# Designing a minibinder for an ACT domain protein

A tryptophan sits on one strand of this binding site, in an ACT domain-containing protein from a Chloroflexota bacterium. The binder is a 92-residue miniprotein. Every structure and binding effect here is a computational prediction, with no experiment behind it.

Target: MATEFSVWLEDHPGTLADLAEAMAKNAVNILAIHATPCPKQGIVQFITNHPDAAMEALSDIGLDYTTRDVLLLTLTNEPGALARLARSLATAAININALYITMNGQIVLDVSDIHKAQEITMALGIR

Starting binder: SRQRRFSLELQLGDAEAEYELYFRRGTSRERMVELFRRVVRHVAASYGVSLANVEAEIHGDEGREDEELAERILAELERLLERDRREEAEDD

The predicted pose of the binder on its target:
């Protein structure tokens, strides 16, 4: 389990930089980040090493935000590893709503049923 | 705390999702409702679920005043979502 942050940023130069600078000022590393651009307001979703400090940083710059629990998995980097995970989740009728990778190679999963997905990952020997 | 927190619980067809929303104190109710609406619409799209099949609950964090505010936010949100549902149904 990890905490995923979501912020909605205006689509103009500097808004992502402002976010990243606020994290750095509070000694927060962004471990993974996913940005979806949109004409008026894009969504930026990210994982940090210090969720409480990230909340402080967001508060300092006056951004409203959301948090949710997501899966953070260490997957063996070899052929078939992702395929086995993805097939197991599909067989259990679990939808993958988003997937992205941390800077150290972990997998972030946003799934329709996080508790069932966690049971499946444990059964596969994934931590 | 400098922030006000609400929980958002969504039923999305057969799936469930839970979000925490954080607002600086002083944020207007209209702006809070708009963020909730954005989150619901984003999550429904991500789950591939029509807004007609989404149900929302909102709970406050810090006592009776926050829970009363959550009730007002939910009432306004439901009104906006009903409009959004109608617009969605008009698309073929």
């Amino acid at each position: 389990m990890a905490t995923e942050f979501s912020v909605w940023l205006e689509d103009h130069p500097g808004t992502l930089a402002d976010l990243a600078e606020a994290m750095a000022k509070n000694a927060v590393n962004i471990l993974a980040i996913h940005a979806t651009p949109c004409p008026k307001q894009g969504i930026v979703q990210f994982i940090t090493n210090h969720p409480d400090a990230a909340m402080e940083a967001l508060s300092d710059i006056g951004l409203d935000y959301t948090t949710r629990d997501v899966l953070l998995l260490t997957l063996t980097n070899e052929p078939g590893a992702l395929a086995r995970l993805a097939r197991s989740l599909a067989t259990a009728a679990i939808n993958i709503n988003a997937l992205y990778i941390t800077m150290n190679g972990q997998i972030v999963l946003d799934v329709s049923d996080i508790h069932k997905a966690q049971e499946i990952t444990m059964a596969l020997g994934i931590r | 705390s400098r922030q006000r927190r609400f929980s958002l619980e969504l039923q999305l067809g057969d799936a469930e999702a839970e979000y925490e929303l954080y607002f600086r104190r002083g944020t207007s109710r209209e702006r809070m409702v708009e963020l909730f609406r954005r989150v619901v619409r984003h999550v429904a799209a991500s789950y591939g679920v029509s807004l007609a099949n989404v149900e929302a609950e909102i709970h406050g964090d810090e006592g009776r005043e926050d829970e009363e505010l959550a009730e007002r936010i939910l009432a306004e949100l439901e009104r906006l979502l009903e409009r959004d549902r109608r617009e969605e149904a008009e698309d073929d």

Initially, the binder's second strand pairs with target Y65 and T67, while its first helix lies across target W8, I43 and N97. Mutations are always in the binder. Each mutant is compared with the current lead, beginning with the starting design.

## 1. A15F and R38L

What do two hydrophobic replacements do? Predicted affinity is about unchanged. Strand residue F15 rests against target S112, which alanine only grazes. In the helix, L38 stays on target W8 but cannot make arginine's hydrogen bond to target Q41. The effects may cancel, or both may be small.

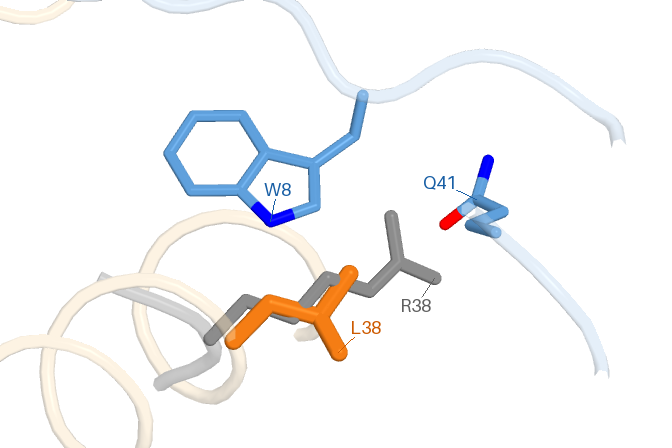
R38L beside target W8 and Q41, with the old side chain gray, the new one orange and target residues blue. The close-ups each come from a single predicted structure, whose polar contacts are dashed; a bond that most other predictions lack is treated as absent in the text.

## 2. Y22N and E34Q

How does this pair of amides fare? It is predicted to diminish binding sharply. N22 keeps its backbone pairing with target Y65 but loses tyrosine's packing on target T67. Helix position 34 makes no lasting contact either way, so the missing ring is the likelier cause.

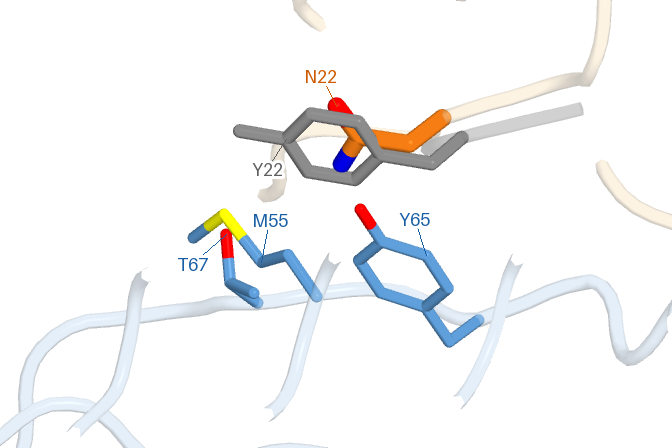
Y22N near target M55, Y65 and T67.

## 3. E16L and R24K

What follows from these two strand mutations? The mutant is far inferior by the score, and cannot be placed reliably on the target. In the lead, E16 only brushes target S112, and R24 hydrogen-bonds to target D64 through a backbone. Those contacts do not explain so large a loss.

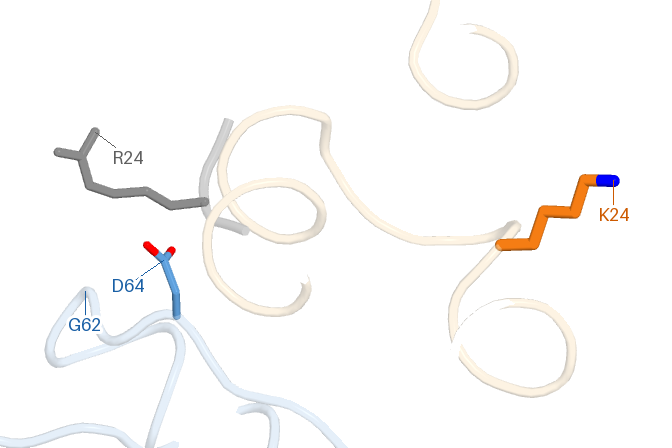
R24K, laid onto the lead's pose, near target G62 and D64.

## 4. R2E, R31W and S46I

What happens when two arginines and a serine are replaced? Predicted affinity falls steeply. Reversing the charge at loop position 2 removes salt bridges to target E56 and D60. In the helix, W31 trades a salt bridge with target D64 for a hydrogen bond, and I46 settles against target N97. Losing positive charge beside these acids plausibly outweighs the added packing.

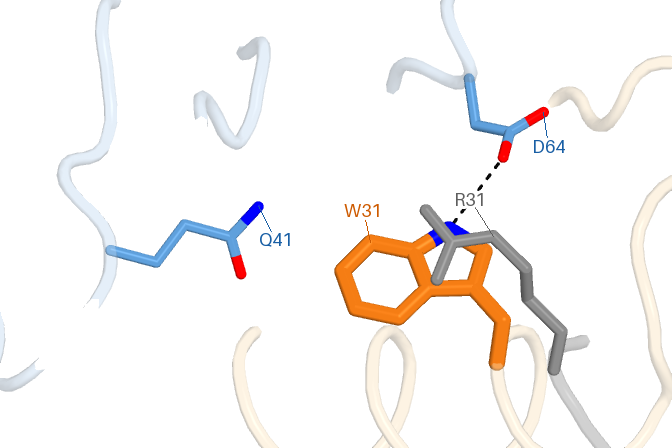
R31W near target Q41 and D64.

## 5. Y19Q and S46A

Do smaller side chains matter here? Predicted binding stays level. Strand residue Q19 still lies against target R68, without tyrosine's hydrogen bond, suggesting that bond is dispensable. A46, like serine, scarcely reaches target N97.

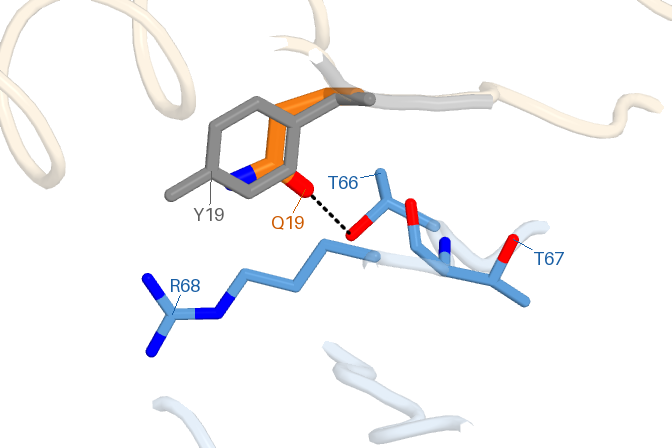
Y19Q near target T66, T67 and R68.

## 6. F23I and S46R

What do a strand isoleucine and a helix arginine bring? They are predicted to boost binding, and this mutant becomes the current lead. I23 rests on target D64 as phenylalanine does. R46 reaches much farther than serine, forming salt bridges with target E4 and D110, hydrogen-bonding to target Q45 and lying along target N97 and A98. A long, positive side chain suits this acidic patch and probably drives the gain, though it is not tested alone.

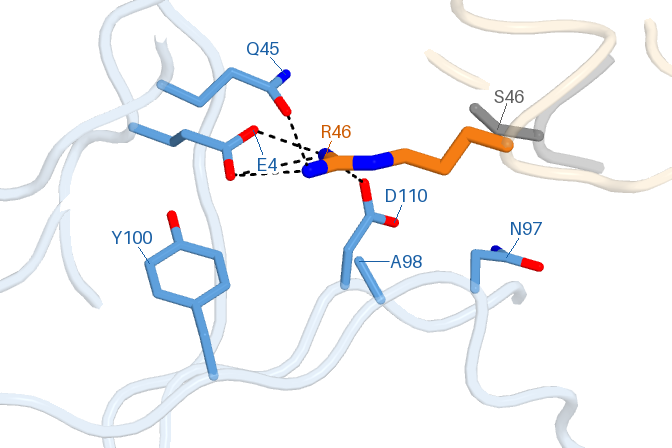
S46R among target E4, Q45, N97, A98, Y100 and D110.

## 7. E16D, E18Q and E20D

Does exchanging three strand glutamates matter? The mutations are expected neither to help nor to hurt. Positions 16 and 18 remain at the fringe of the interface. D20 keeps the pairing with target T67, which uses backbone atoms rather than the side chain.

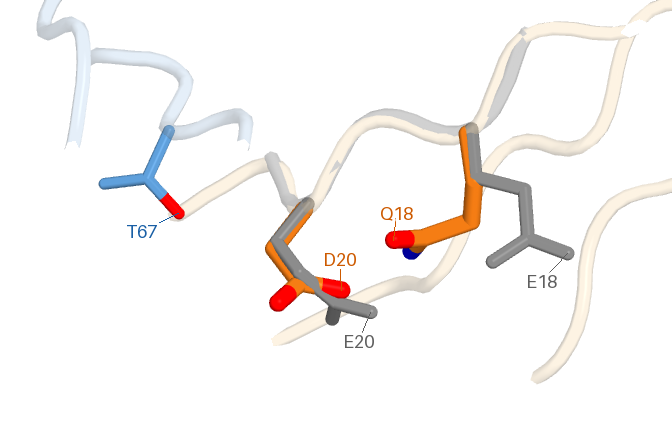
E20D and E18Q near target T67.

## 8. Q3L, Y19R and R46S

How does the lead respond to these three? Predicted binding is much weaker. S46 gives up the salt bridges to target E4 and D110, and R19 puts positive charge beside target R68. On the first strand, L3 adds packing on target Y65 but loses a hydrogen bond to the backbone of target L63. Any of these losses could contribute, as could the repulsion.

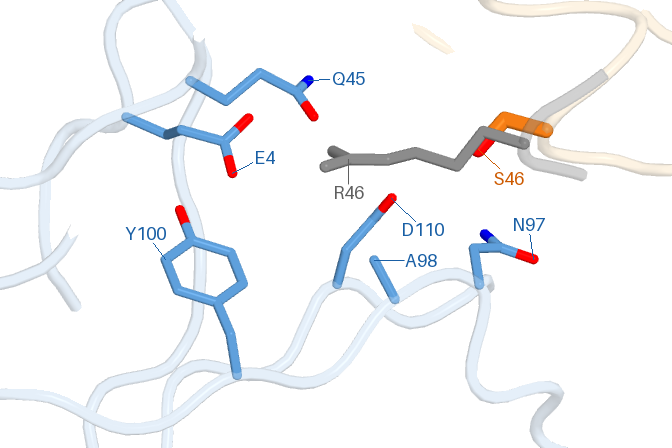
R46S near target E4, Q45, N97 and D110.

## 9. A17D and L35H

What comes of making two nonpolar positions polar? This is expected to hurt. Strand residue D17 gains a salt bridge with target R68 but also approaches the like-charged target D110. H35 keeps leucine's contacts with target W8 and D64. Charge repulsion, or the cost of burying a polar ring, may offset the new bridge.

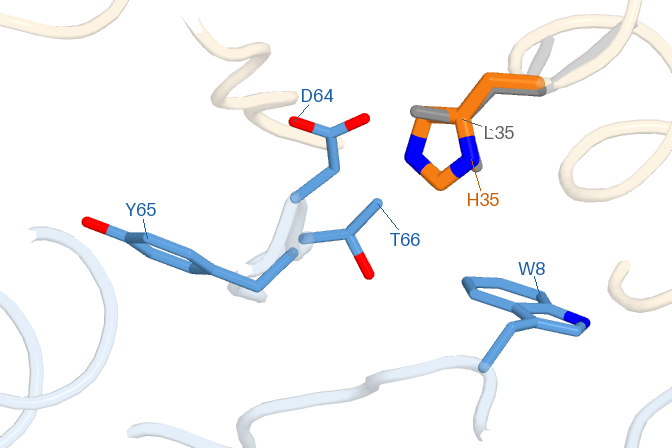
L35H near target W8, D64, Y65 and T66.

## 10. L21V, T27R and L35F

What is the effect of these strand, loop and helix mutations? Predicted affinity rises, and the current lead now carries all three. V21 keeps leucine's contact with target T66. Where threonine makes no lasting contact, R27 forms a salt bridge with target D64 and hydrogen-bonds to the backbone of target G62. The larger F35 extends from target W8 and D64 onto Y65 and T66. Both additions look useful, but their shares cannot be separated.

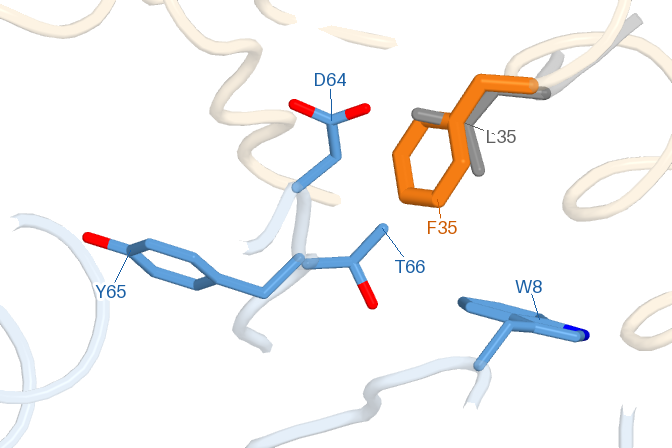
L35F against target W8, D64, Y65 and T66.

## 11. E18R and D91A

Does removing two negative charges register? The mutant is comparable by the score. Strand position 18 only skims target R68 with either charge, and position 91, on the second helix, has no stable target contact.

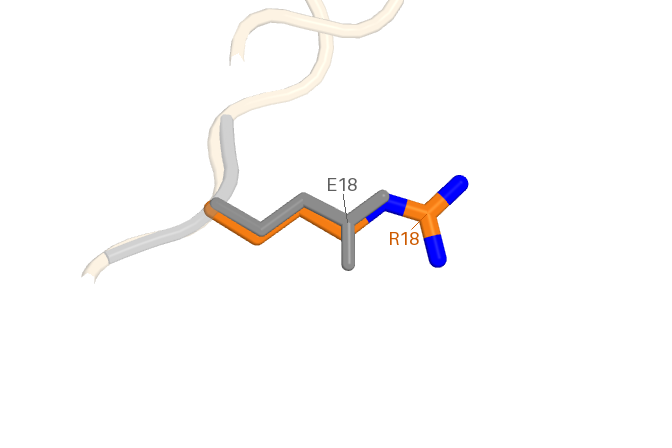
E18R, with no target residue close enough to draw.

## 12. Q3Y, I23L and F35L

What if one ring is added and another removed? Predicted affinity holds steady. Y3 adds hydrogen bonds to the backbone of target L58 and S59, plus packing on target Y65. L23 stays on target D64, while L35 withdraws from target Y65 and T66. Gains and losses may balance.

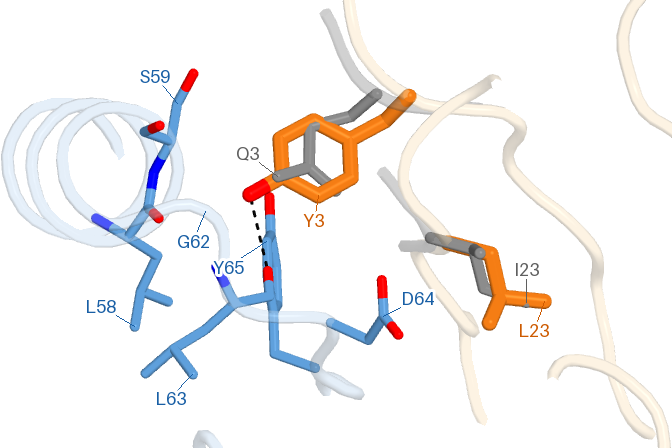
Q3Y and I23L near target L58, S59, L63, D64 and Y65.

## 13. Q3Y and I23A

How does that tyrosine do alongside alanine? Predicted binding is essentially the same as the lead's. Y3 again makes extra backbone hydrogen bonds, while A23 hardly reaches target D64. Either position 23 needs little bulk, or Y3 compensates.

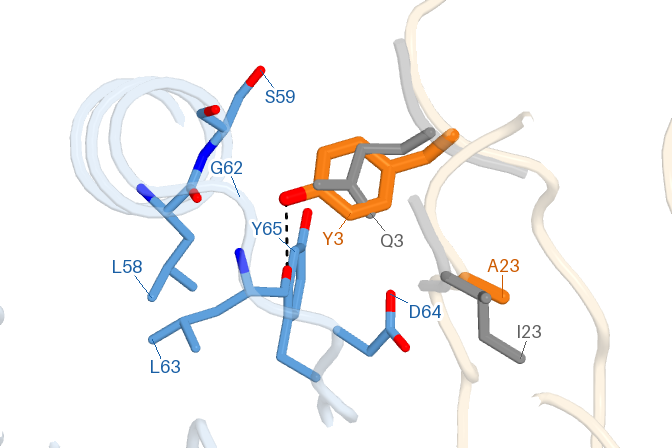
Q3Y and I23A near target L58, S59, L63, D64 and Y65.

## 14. E20L, Y22L and I23K

What happens with three mutations along the pairing strand? They are expected to hurt badly, and no dependable bound arrangement emerges. In the lead, these positions meet target T67, Y65 and D64, respectively. Losing the Y22 ring is a suspect, as in mutant 2, but no new contacts are available to check this.

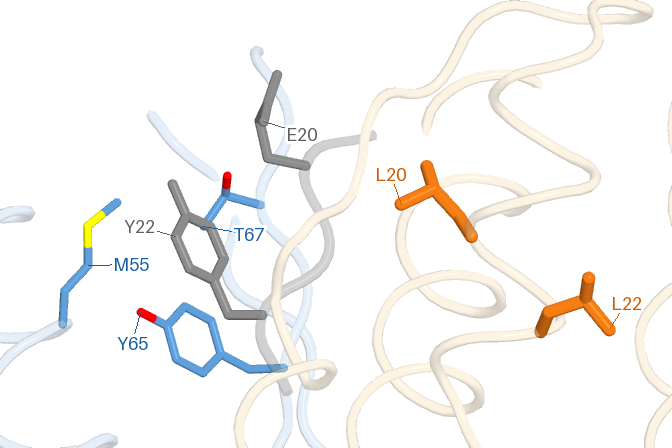
Y22L and E20L, laid onto the lead's pose, near target M55, Y65 and T67.

## 15. R27T and R46F

What results from replacing both acquired arginines? The mutant is inferior by the score. T27 loses the links to target G62 and D64. F46 still covers target N97 and A98, but an uncharged ring cannot form salt bridges with target E4 and D110.

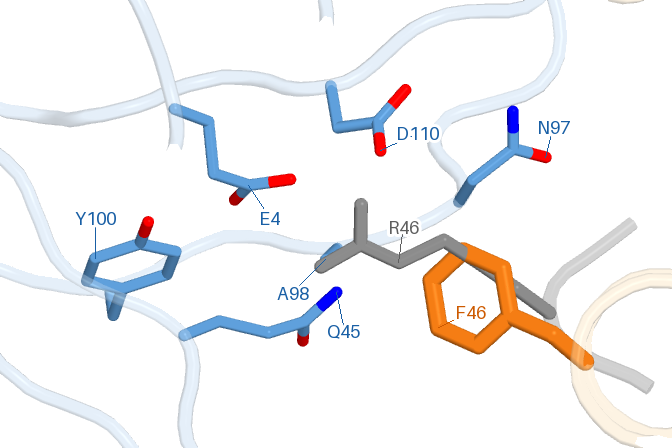
R46F near target E4, N97, A98 and D110.

## 16. R27I, H42W and R46F

How do three hydrophobic residues compare? Predicted affinity falls. I27 merely grazes target D64. Helix residue W42 stays on target W8 and I43 but swaps histidine's hydrogen bond to target Q45 for packing. F46 touches target D110 without pairing charges. Packing seems a poor substitute for these polar links.

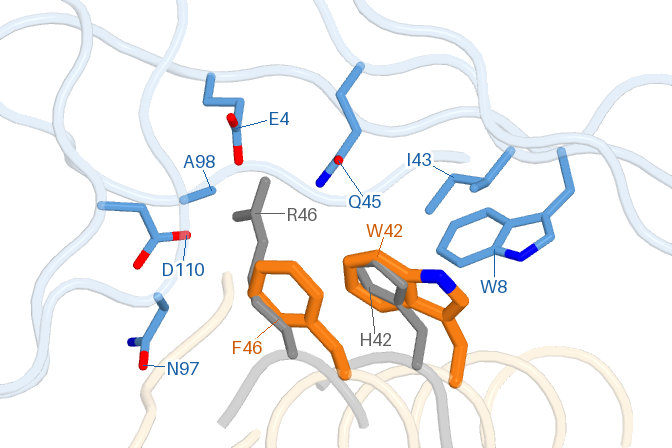
R46F and H42W near target E4, W8, I43, Q45 and D110.

## 17. R38Y and R46Y

What do tyrosines do in place of two helix arginines? They are predicted to diminish binding. Y38 barely meets target W8 and Q41. Y46 hydrogen-bonds to target R68 and D110 but lacks both salt bridges. Since mutant 1 tolerates losing R38, position 46 is the stronger suspect, though Y38 also loses packing.

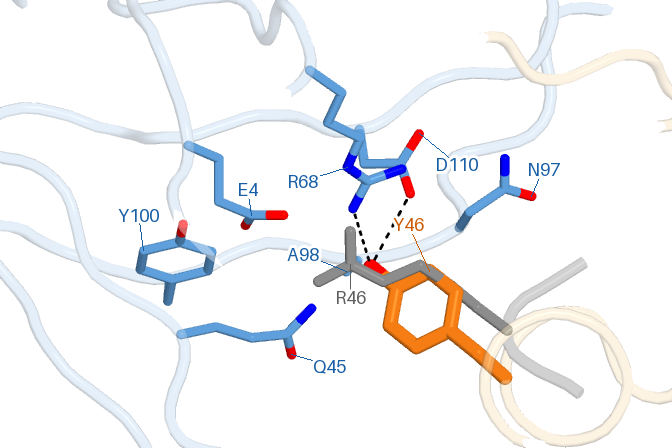
R46Y near target E4, Q45, R68 and D110.

## 18. Q3W, R46F and A75E

Where do two aromatics and a glutamate leave the design? Predicted binding is far weaker. W3 spreads over target L58, S59, L63 and Y65 but loses glutamine's hydrogen bond. F46 again forfeits the salt bridges, and E75, on the second helix, has no steady contact. The contacts do not clearly explain why this drop exceeds those of the other F46 mutants.

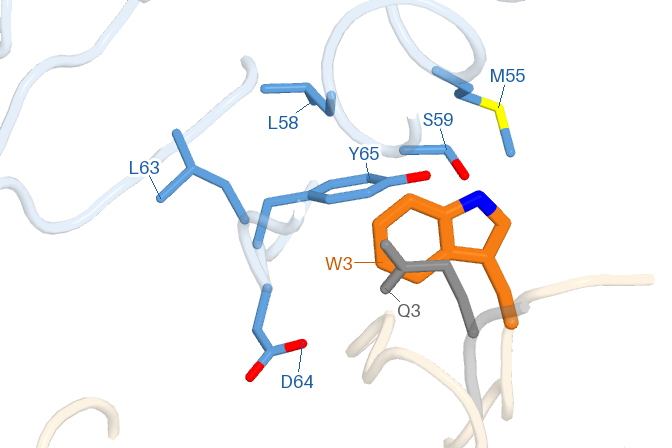
Q3W near target M55, L58, S59, L63, D64 and Y65.

## What this target wants

The best design is mutant 10, carrying L21V, F23I, T27R, L35F and S46R. It is far superior to the start by the score, with a confidently modelled interface.

Final binder: SRQRRFSLELQLGDAEAEYEVYIRRGRSRERMVEFFRRVVRHVAARYGVSLANVEAEIHGDEGREDEELAERILAELERLLERDRREEAEDD

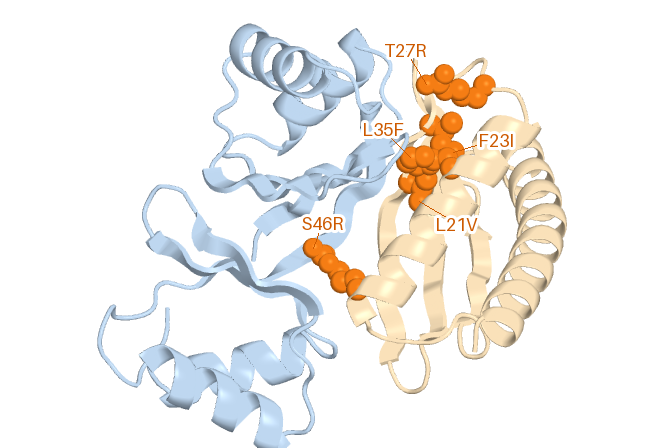
The final complex, with the target pale blue, the binder pale orange and side chains that differ from the start as orange spheres.

The predictions favor a binder strand paired through positions 20 and 22 with target T67 and Y65, keeping tyrosine at 22. They favor arginine at binder 46, facing target E4 and D110: every mutant that removes it fares worse, although each carries other mutations. Arginine at binder 27 appears to suit target D64, and a hydrophobic residue at 35, phenylalanine or leucine, suits target W8. At binder 3, glutamine or tyrosine can hydrogen-bond to the target backbone.

Binder position 18 seems permissive, and 23 accepts several nonpolar sizes. The predictions argue against trading salt bridges for hydrophobic bulk, and suggest avoiding positive charge at binder 19, beside target R68, or negative charge at binder 2 and 17, near the target's acidic residues.